# A minibinder against a Sphingomonas thioredoxin family protein

The target was a thioredoxin family protein from Sphingomonas, possibly a single domain of it, and the binder was a 63-residue miniprotein.

Target sequence: MRVTNIILAVLAMTASADVQANGFRSFEPSTFATIQQHQSPAIVFVHATWCPICKSQEATIKKLLATPRFKNVSVLTIDFDSQKQLWQKFGATAQSTIIGFHGRRETSRLAYETDPAKIEAVLASTLR

Starting binder: SIEEIKSKEYKNIVFYNDGNEFYIYRMLLKDGKLTVIDNDDGPELSDEIIEEMTEEVIEELLQ

Co-folded model of the target and the binder:
């Protein structure tokens, strides 16, 4: 039995994953599975609405996503306050955590960081 | 090339089940074979399933 083929093939009807303006989307298992299957670049962003560092990171990521280099990077958000079990599965320990993926491979991560160059480096890591 | 892939290590390869239960498996691809590093209390994967996952990852890397 092919576990990945069965799950992903059955969910082919979800290939048109929800795309929000500015490229930010709430994390959903089916969306992440599609990204992995296509080896697409992605960021998992653990954030909270009360978090000033997170707001700075969000602004930087949105600015980068507006550029041609990073326009196809998916950003999947996880809410720090309400989704603890989910961000714990990714090994996060704090809000303001940004985790880069190229398909199934985690490429880089940071937390508590607002330096645009360091955030850009995480996005760049997802492209290869 | 398959030879290049087999000569490298690919850490932090992440799989998860998107059916009824959500589990994340962190895996290492080494010598052309996947091994589980951390499964976040998910079910143990059979050798057959791991072999299928390995083939999938190798084909994706060859793209």
């Amino acid at each position: 039995m092919r576990v990945t083929n069965i799950i992903l093939a059955v969910l082919a009807m979800t290939a048109s994953a929800d795309v929000q303006a500015n490229g930010f989307r709430s994390f959903e298992p089916s969306t992440f599975a599609t990204i992995q299957q296509h080896q697409s670049p992605a960021i998992v962003f653990v954030h909270a609405t009360w978090c000033p560092i997170c707001k700075s990171q969000e602004a930087t990521i949105k600015k980068l996503l507006a550029t041609p280099r990073f326009k196809n990077v998916s950003v999947l958000t996880i809410d720090f306050d309400s989704q603890k079990q989910l961000w714990q599965k990714f090994g996060a320990t704090a809000q303001s955590t940004i985790i880069g993926f190229h398909g199934r491979r985690e490429t880089s991560r940071l937390a508590y960081e607002t330096d645009p160059a360091k955030i850009e480096a995480v996005l760049a890591s997802t492209l290869r | 090339s398959i030879e290049e892939i087999k000569s490298k290590e690919y850490k932090n390869i992440v799989f998860y089940n998107d059916g009824n239960e959500f589990y994340i498996y962190r895996m290492l691809l080494k010598d052309g074979k996947l091994t589980v590093i951390d499964n976040d209390d998910g079910p143990e994967l059979s050798d057959e399933i791991i072999e299928e996952m390995t083939e999938e990852v190798i084909e994706e890397l060859l793209q």

The target's site combined helical residues, including Pro29, Phe32, Ala33, Gln36, Lys89 and Phe90, with the strand residues Phe101, Arg105 and Glu106 and the loop residues Gln39 and Arg104. All structures and outcomes here were computed, and none was tested in the laboratory. Each design was compared with the baseline, the best binder up to that point.

## 1. Positions 12 and 24

The first design had valine in place of Asn12 and leucine in place of Ile24. In the first strand, Asn12 had paired backbone to backbone with target Glu106; in the second, Ile24 had rested on target Lys89 and Phe90. The design ranked worse. Its placement was uncertain, and neither change could be singled out.

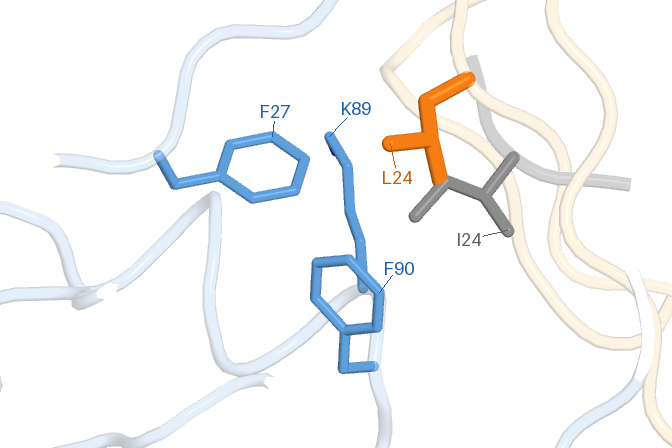
Leucine in place of Ile24 near target Phe27, Lys89 and Phe90, with the old side chain gray, the new one orange and target residues blue. These views use one predicted model apiece and draw its polar contacts as dashes; the text counts only contacts that most of the models share.

## 2. Position 26

Methionine went in place of Arg26, a second-strand residue that formed a salt bridge with target Glu106 but lay near the like-charged Arg109. Predicted affinity was lower. No reliable pose emerged; losing the bridge may have outweighed any relief from repulsion.

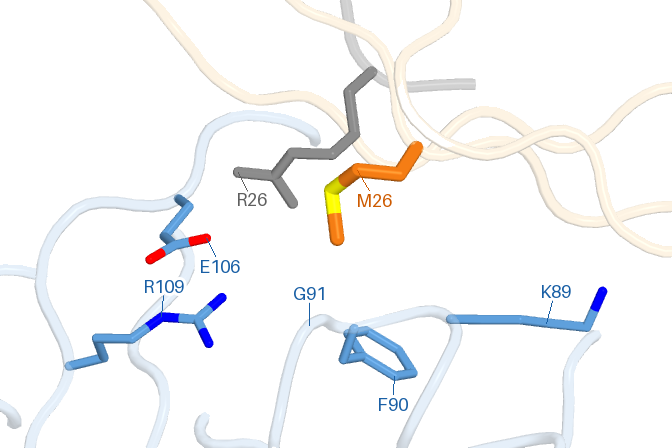
Methionine in place of Arg26 near target Phe90, Glu106 and Arg109.

## 3. Position 12

With histidine in place of Asn12, only the residue lying against target Glu106 changed. The design underperformed in silico and could not be positioned reliably. Histidine can make the same backbone bond, so the contacts did not explain the loss.

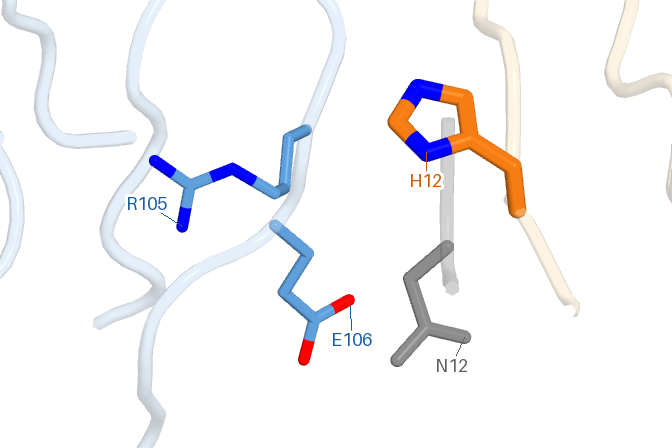
Histidine in place of Asn12 beside target Arg105 and Glu106.

## 4. Positions 12, 15 and 60

This design had threonine in place of Asn12, glutamine in place of Phe15 and glutamine in place of Glu60. Besides the Asn12 pairing, first-strand Phe15 had leaned on target Arg104, while Glu60, in the second helix, had touched target Gln39 and formed a salt bridge with Arg104. By the model, binding was less likely. The pose was unresolved, though weaker engagement of Arg104 was one possible cause.

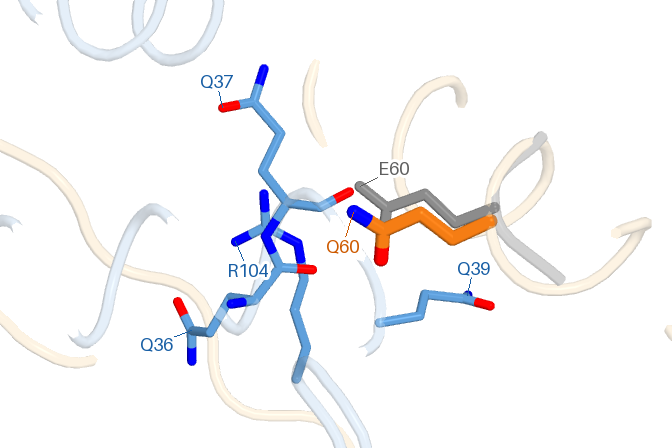
Glutamine in place of Glu60, laid onto the earlier pose, near target Gln39 and Arg104.

## 5. Positions 10 and 12

Tryptophan went in place of Tyr10, which grazed target Arg105, and tyrosine in place of Asn12, the partner of target Glu106. The ranking was about the same, and the baseline stood. Without a dependable pose, the role of either ring remained unknown.

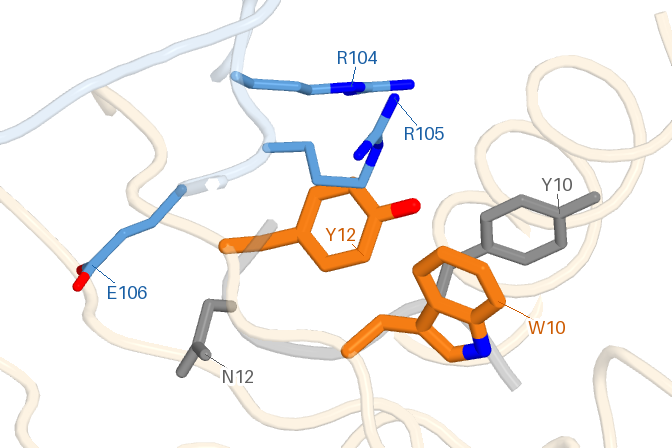
Tryptophan in place of Tyr10 and tyrosine in place of Asn12, near target Arg104, Arg105 and Glu106.

## 6. Positions 22, 48 and 56

The changes were glutamate in place of Phe22, aspartate in place of Glu48 and valine in place of Glu56. Second-strand Phe22 had nestled against target Phe27, Pro29, Leu86 and Lys89. In the second helix, Glu48 had no lasting contact and Glu56 formed a salt bridge with target Arg104.

Predicted affinity was essentially unchanged, and the changes were not kept. Glu22 lost contact and Val56 only brushed Arg104. The binder shifted, however, and new contacts, including a salt bridge from its Asp41 to target Lys89, may have compensated.

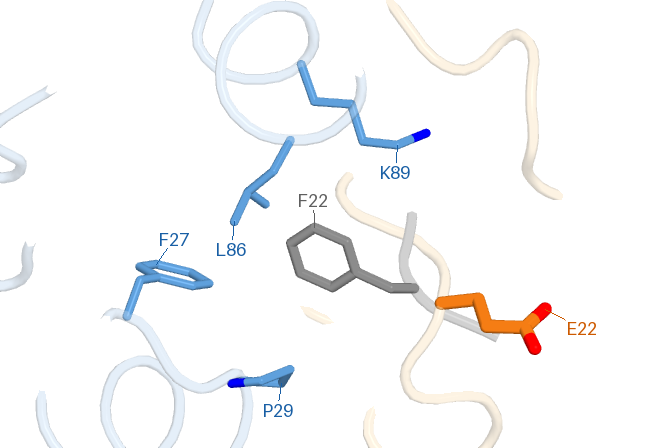
Glutamate in place of Phe22 near target Phe27, Pro29, Leu86 and Lys89.

## 7. Positions 15, 56 and 60

Methionine in place of Phe15, leucine in place of Glu56 and lysine in place of Glu60 altered residues that all contacted target Arg104. The design was expected to be a weaker binder. Its pose was uncertain, but removing both acids and adding a positive charge plausibly disfavored that arginine.

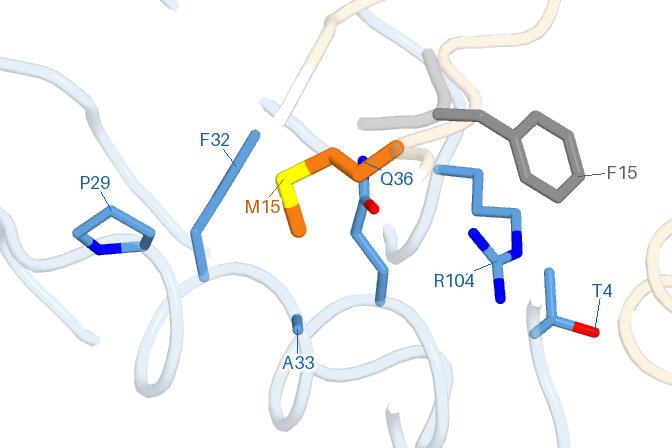
Methionine in place of Phe15, laid onto the earlier pose, near target Phe32, Gln36 and Arg104.

## 8. Positions 16 and 60

Alanine went in place of Tyr16, which lay on target Ala33, and aspartate in place of Glu60, the neighbor of target Gln39 and Arg104. This design outperformed the baseline in silico and replaced it.

In a shifted pose, Ala16 met target Phe32 and its backbone hydrogen-bonded to Gln36. Asp60 kept Gln39 but lost the salt bridge, while binder Ile13 reached target Arg105. The smaller residue at 16 may have let the strand approach the helix, although neither change was isolated.

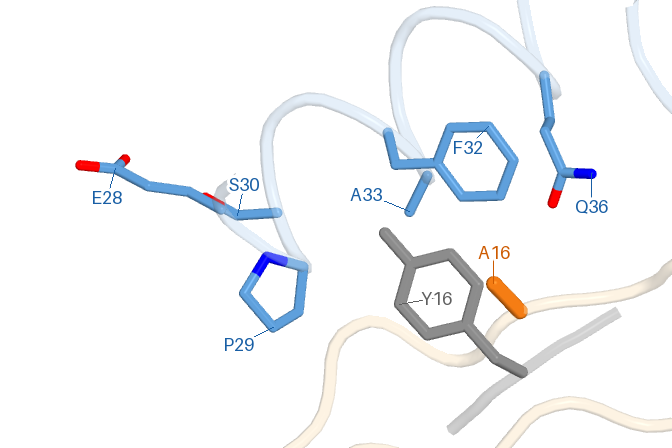
Alanine in place of Tyr16 near target Phe32, Ala33 and Gln36.

## 9. Positions 15 and 56

Next came lysine in place of Phe15 and tryptophan in place of Glu56. Both old residues had pressed on target Arg104, Glu56 also through a salt bridge. The design ranked far worse, with no trustworthy pose. Losing an acid while adding a cation near the arginine could have been responsible.

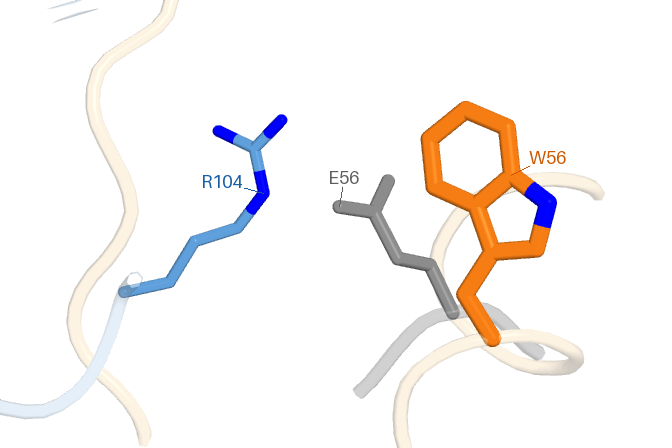
Tryptophan in place of Glu56, laid onto the earlier pose, beside target Arg104.

## 10. Position 15

Isoleucine in place of Phe15 exchanged the ring lying on target Arg104 for a branched side chain. Predicted affinity was higher, and this became the baseline. Ile15 only skimmed target Gln36 and Arg104, but binder Met53 now packed against Arg104, perhaps using room the ring had vacated.

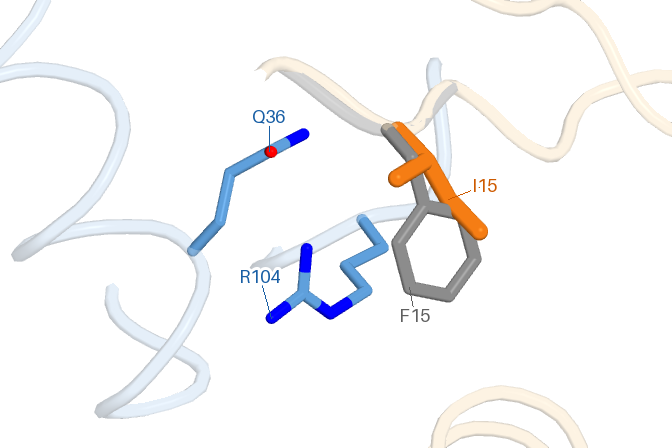
Isoleucine in place of Phe15 near target Gln36 and Arg104.

## 11. Positions 12 and 15

Arginine went in place of Asn12, which hydrogen-bonded to the backbone of target Glu106, and valine in place of Ile15, in light contact with target Gln36 and Arg104. The model rated binding far less likely and gave no firm placement. Nearby target arginines might have repelled the added charge, but the valine's share was unknown.

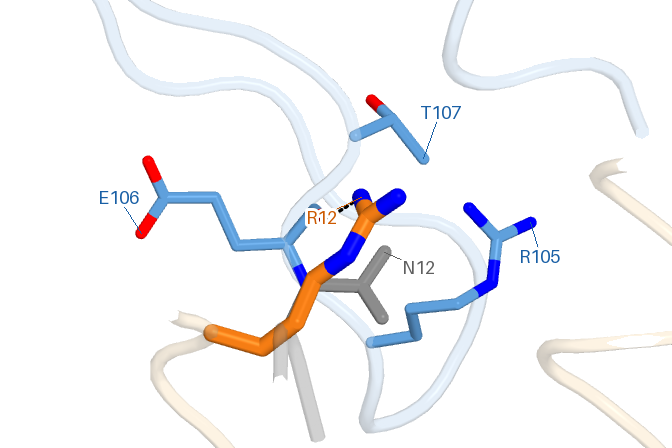
Arginine in place of Asn12 near target Arg105, Glu106 and Thr107.

## 12. Position 13

This design had methionine in place of Ile13, a first-strand residue resting on target Arg105. It underperformed by a wide margin in silico. The binder moved, Met13 scarcely reached target Arg104, and binder Ala16 left target Phe32. Hydrogen bonds to the target's Glu106 and Phe90 backbones were also lost, suggesting that methionine unsettled this particular strand arrangement.

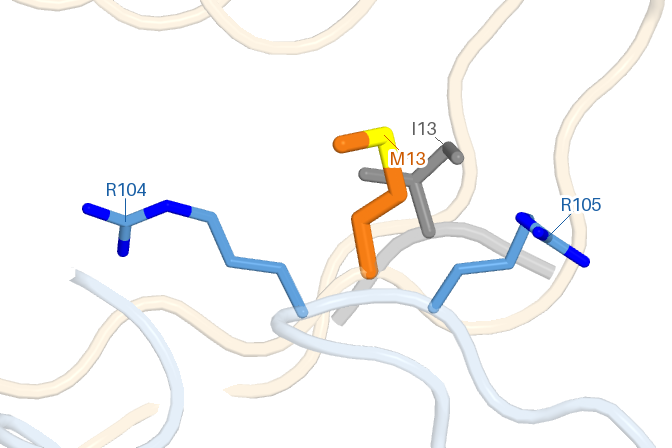
Methionine in place of Ile13 near target Arg104 and Arg105.

## 13. Positions 40 and 60

Glutamine went in place of Asp40, a loop residue salt-bridged to target Lys89, and tyrosine in place of Asp60, which by now engaged target Gln39, His102 and Arg105. The design ranked worse. Gln40 hardly reached Lys89, Tyr60 lay on target Arg105 and Arg128, and binder Lys11 took over the pairing with target Glu106. The new packing apparently did not repay the lost salt bridges.

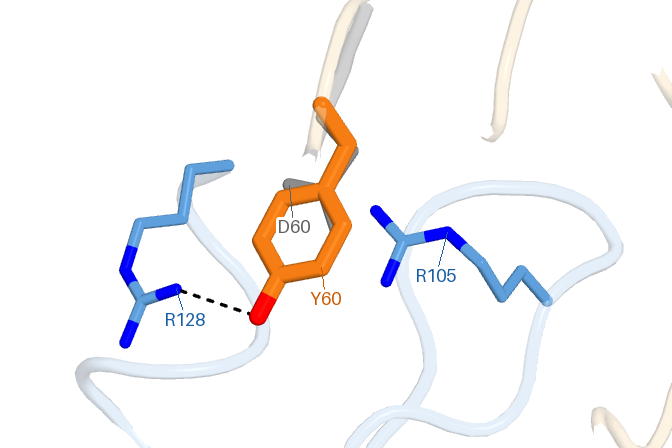
Tyrosine in place of Asp60 near target Arg105 and Arg128, with the old binder laid onto the new pose.

## 14. Position 60

Glutamate in place of Asp60 lengthened the acid that touched target Gln39, hydrogen-bonded to His102 and formed a salt bridge with Arg105. A much weaker binder was expected, and its pose was uncertain. Since the charge was conserved, side-chain reach probably mattered in this arrangement.

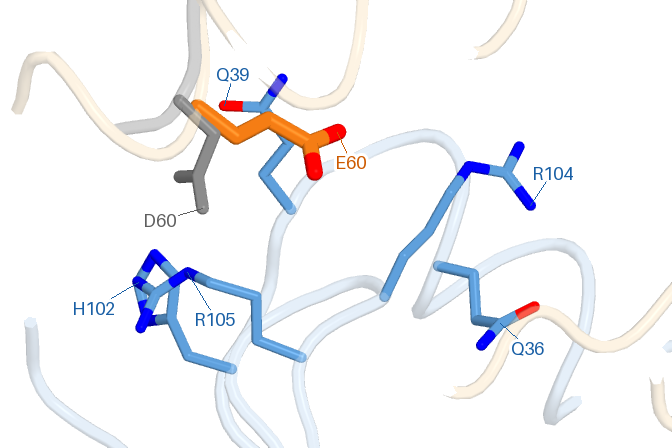
Glutamate in place of Asp60, laid onto the earlier pose, near target Gln39, His102 and Arg105.

## 15. Positions 12, 13 and 60

This design combined tyrosine in place of Asn12, methionine in place of Ile13 and glutamate in place of Asp60. The old residues had held target Glu106, Arg105 and the Gln39–His102–Arg105 group, respectively. Predicted affinity was far higher, and all three changes entered the baseline.

The first strand appeared to slip by one residue. Binder Lys11 now paired with target Glu106, while Met13 inherited Val14's backbone bonds to target Gln36 and Arg104 and packed against Phe90 and Phe101. Tyr12 lay on target Arg104 and Arg105, and Glu60 bonded to Gln39 and Arg104.

Met13 and Glu60 had each been very costly alone, and Tyr12 had brought no gain in design 5. The benefit therefore seemed cooperative, with the new alignment offering methionine a hydrophobic patch and the tyrosine ring arginine neighbors.

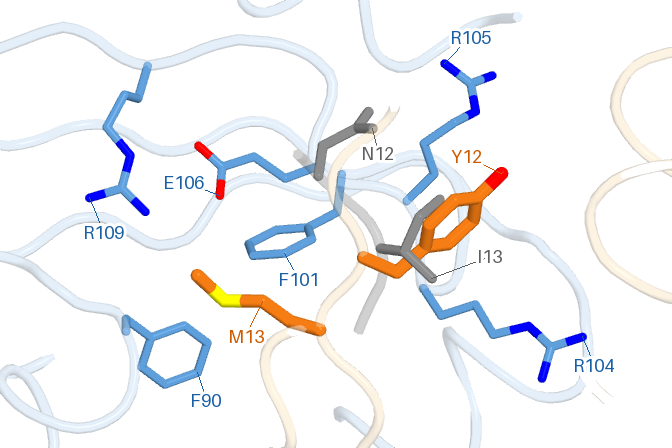
Tyrosine in place of Asn12 and methionine in place of Ile13 near target Phe90, Phe101, Arg104 and Arg105, with the old binder laid onto the new pose.

## 16. Positions 60 and 61

In the second helix, serine went in place of Glu60, the partner of target Gln39 and Arg104, and phenylalanine in place of Leu61, which touched target Arg105. The ranking was much worse. Ser60 only grazed Gln39 and Phe61 made no lasting contact, so the helix had probably lost both polar and nonpolar support.

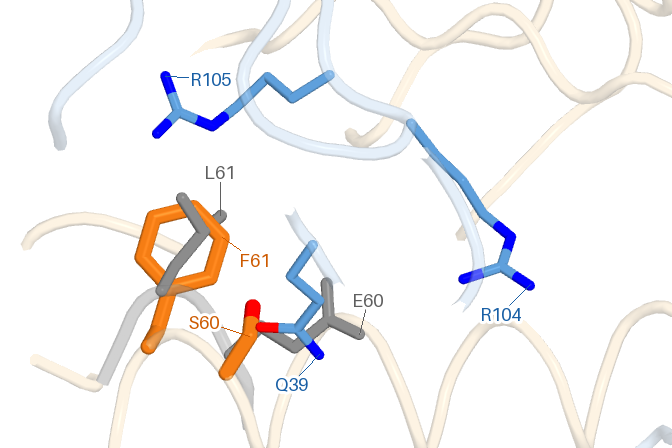
Serine in place of Glu60 and phenylalanine in place of Leu61, near target Gln39, Arg104 and Arg105.

## 17. Positions 11 and 12

Tyrosine went in place of Lys11, paired with target Glu106, and aspartate in place of Tyr12, which lay on target Arg104 and Arg105. By the model, this design was far less likely to bind. It adopted a different pose, with Tyr11 out of contact and Asp12 brushing target Ala9 and Leu11. Opposite charge apparently could not replace the ring's packing, though the change at 11 may also have contributed.

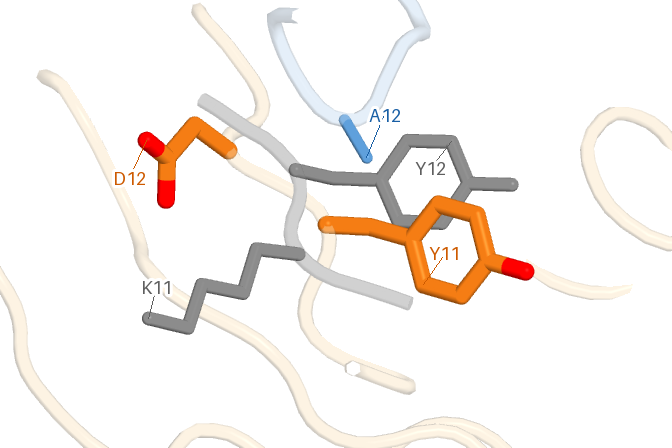
Tyrosine in place of Lys11 and aspartate in place of Tyr12 near target Ala12, with the old binder laid onto the new pose.

## What the predictions favored

Design 15 was the overall best, ranking far better than the start, with a confidently predicted interface. It carried Tyr12, Met13, Ile15 and Ala16, and position 60 had returned to glutamate.

Final binder: SIEEIKSKEYKYMVIANDGNEFYIYRMLLKDGKLTVIDNDDGPELSDEIIEEMTEEVIEELLQ

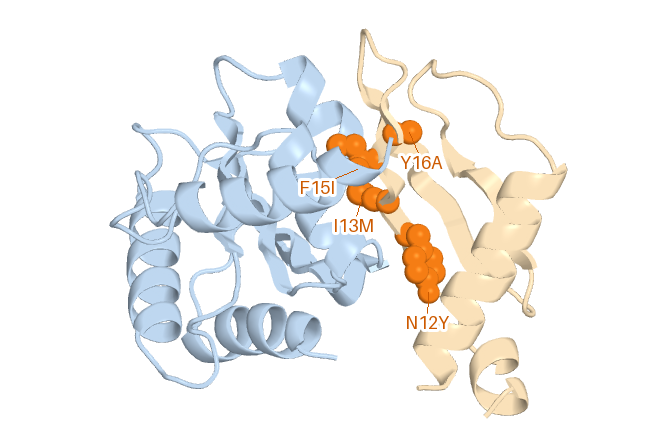
The final complex, with the target pale blue, the binder pale orange and side chains that differ from the start shown as orange spheres.

The predictions favored a binder strand paired with target Arg104 and Glu106 through the backbones of Met13 and Lys11. That alignment suited an aromatic ring at 12 against the target's arginines, methionine at 13 against Phe90 and Phe101, and isoleucine at 15 against Pro29, Phe32, Ala33 and Gln36. Binder Phe22 and Ile24 covered the surface around target Lys89, although Phe22 was not shown to be essential.

Acids at binder positions 40, 56 and 60 complemented target Lys89 and Arg104, with Leu61 beside Arg105. The predictions argued against removing these acids wholesale, adding positive charge near the target's arginines, or judging positions 12, 13 and 60 separately, since their preferred side chains appeared to depend on the strand's alignment.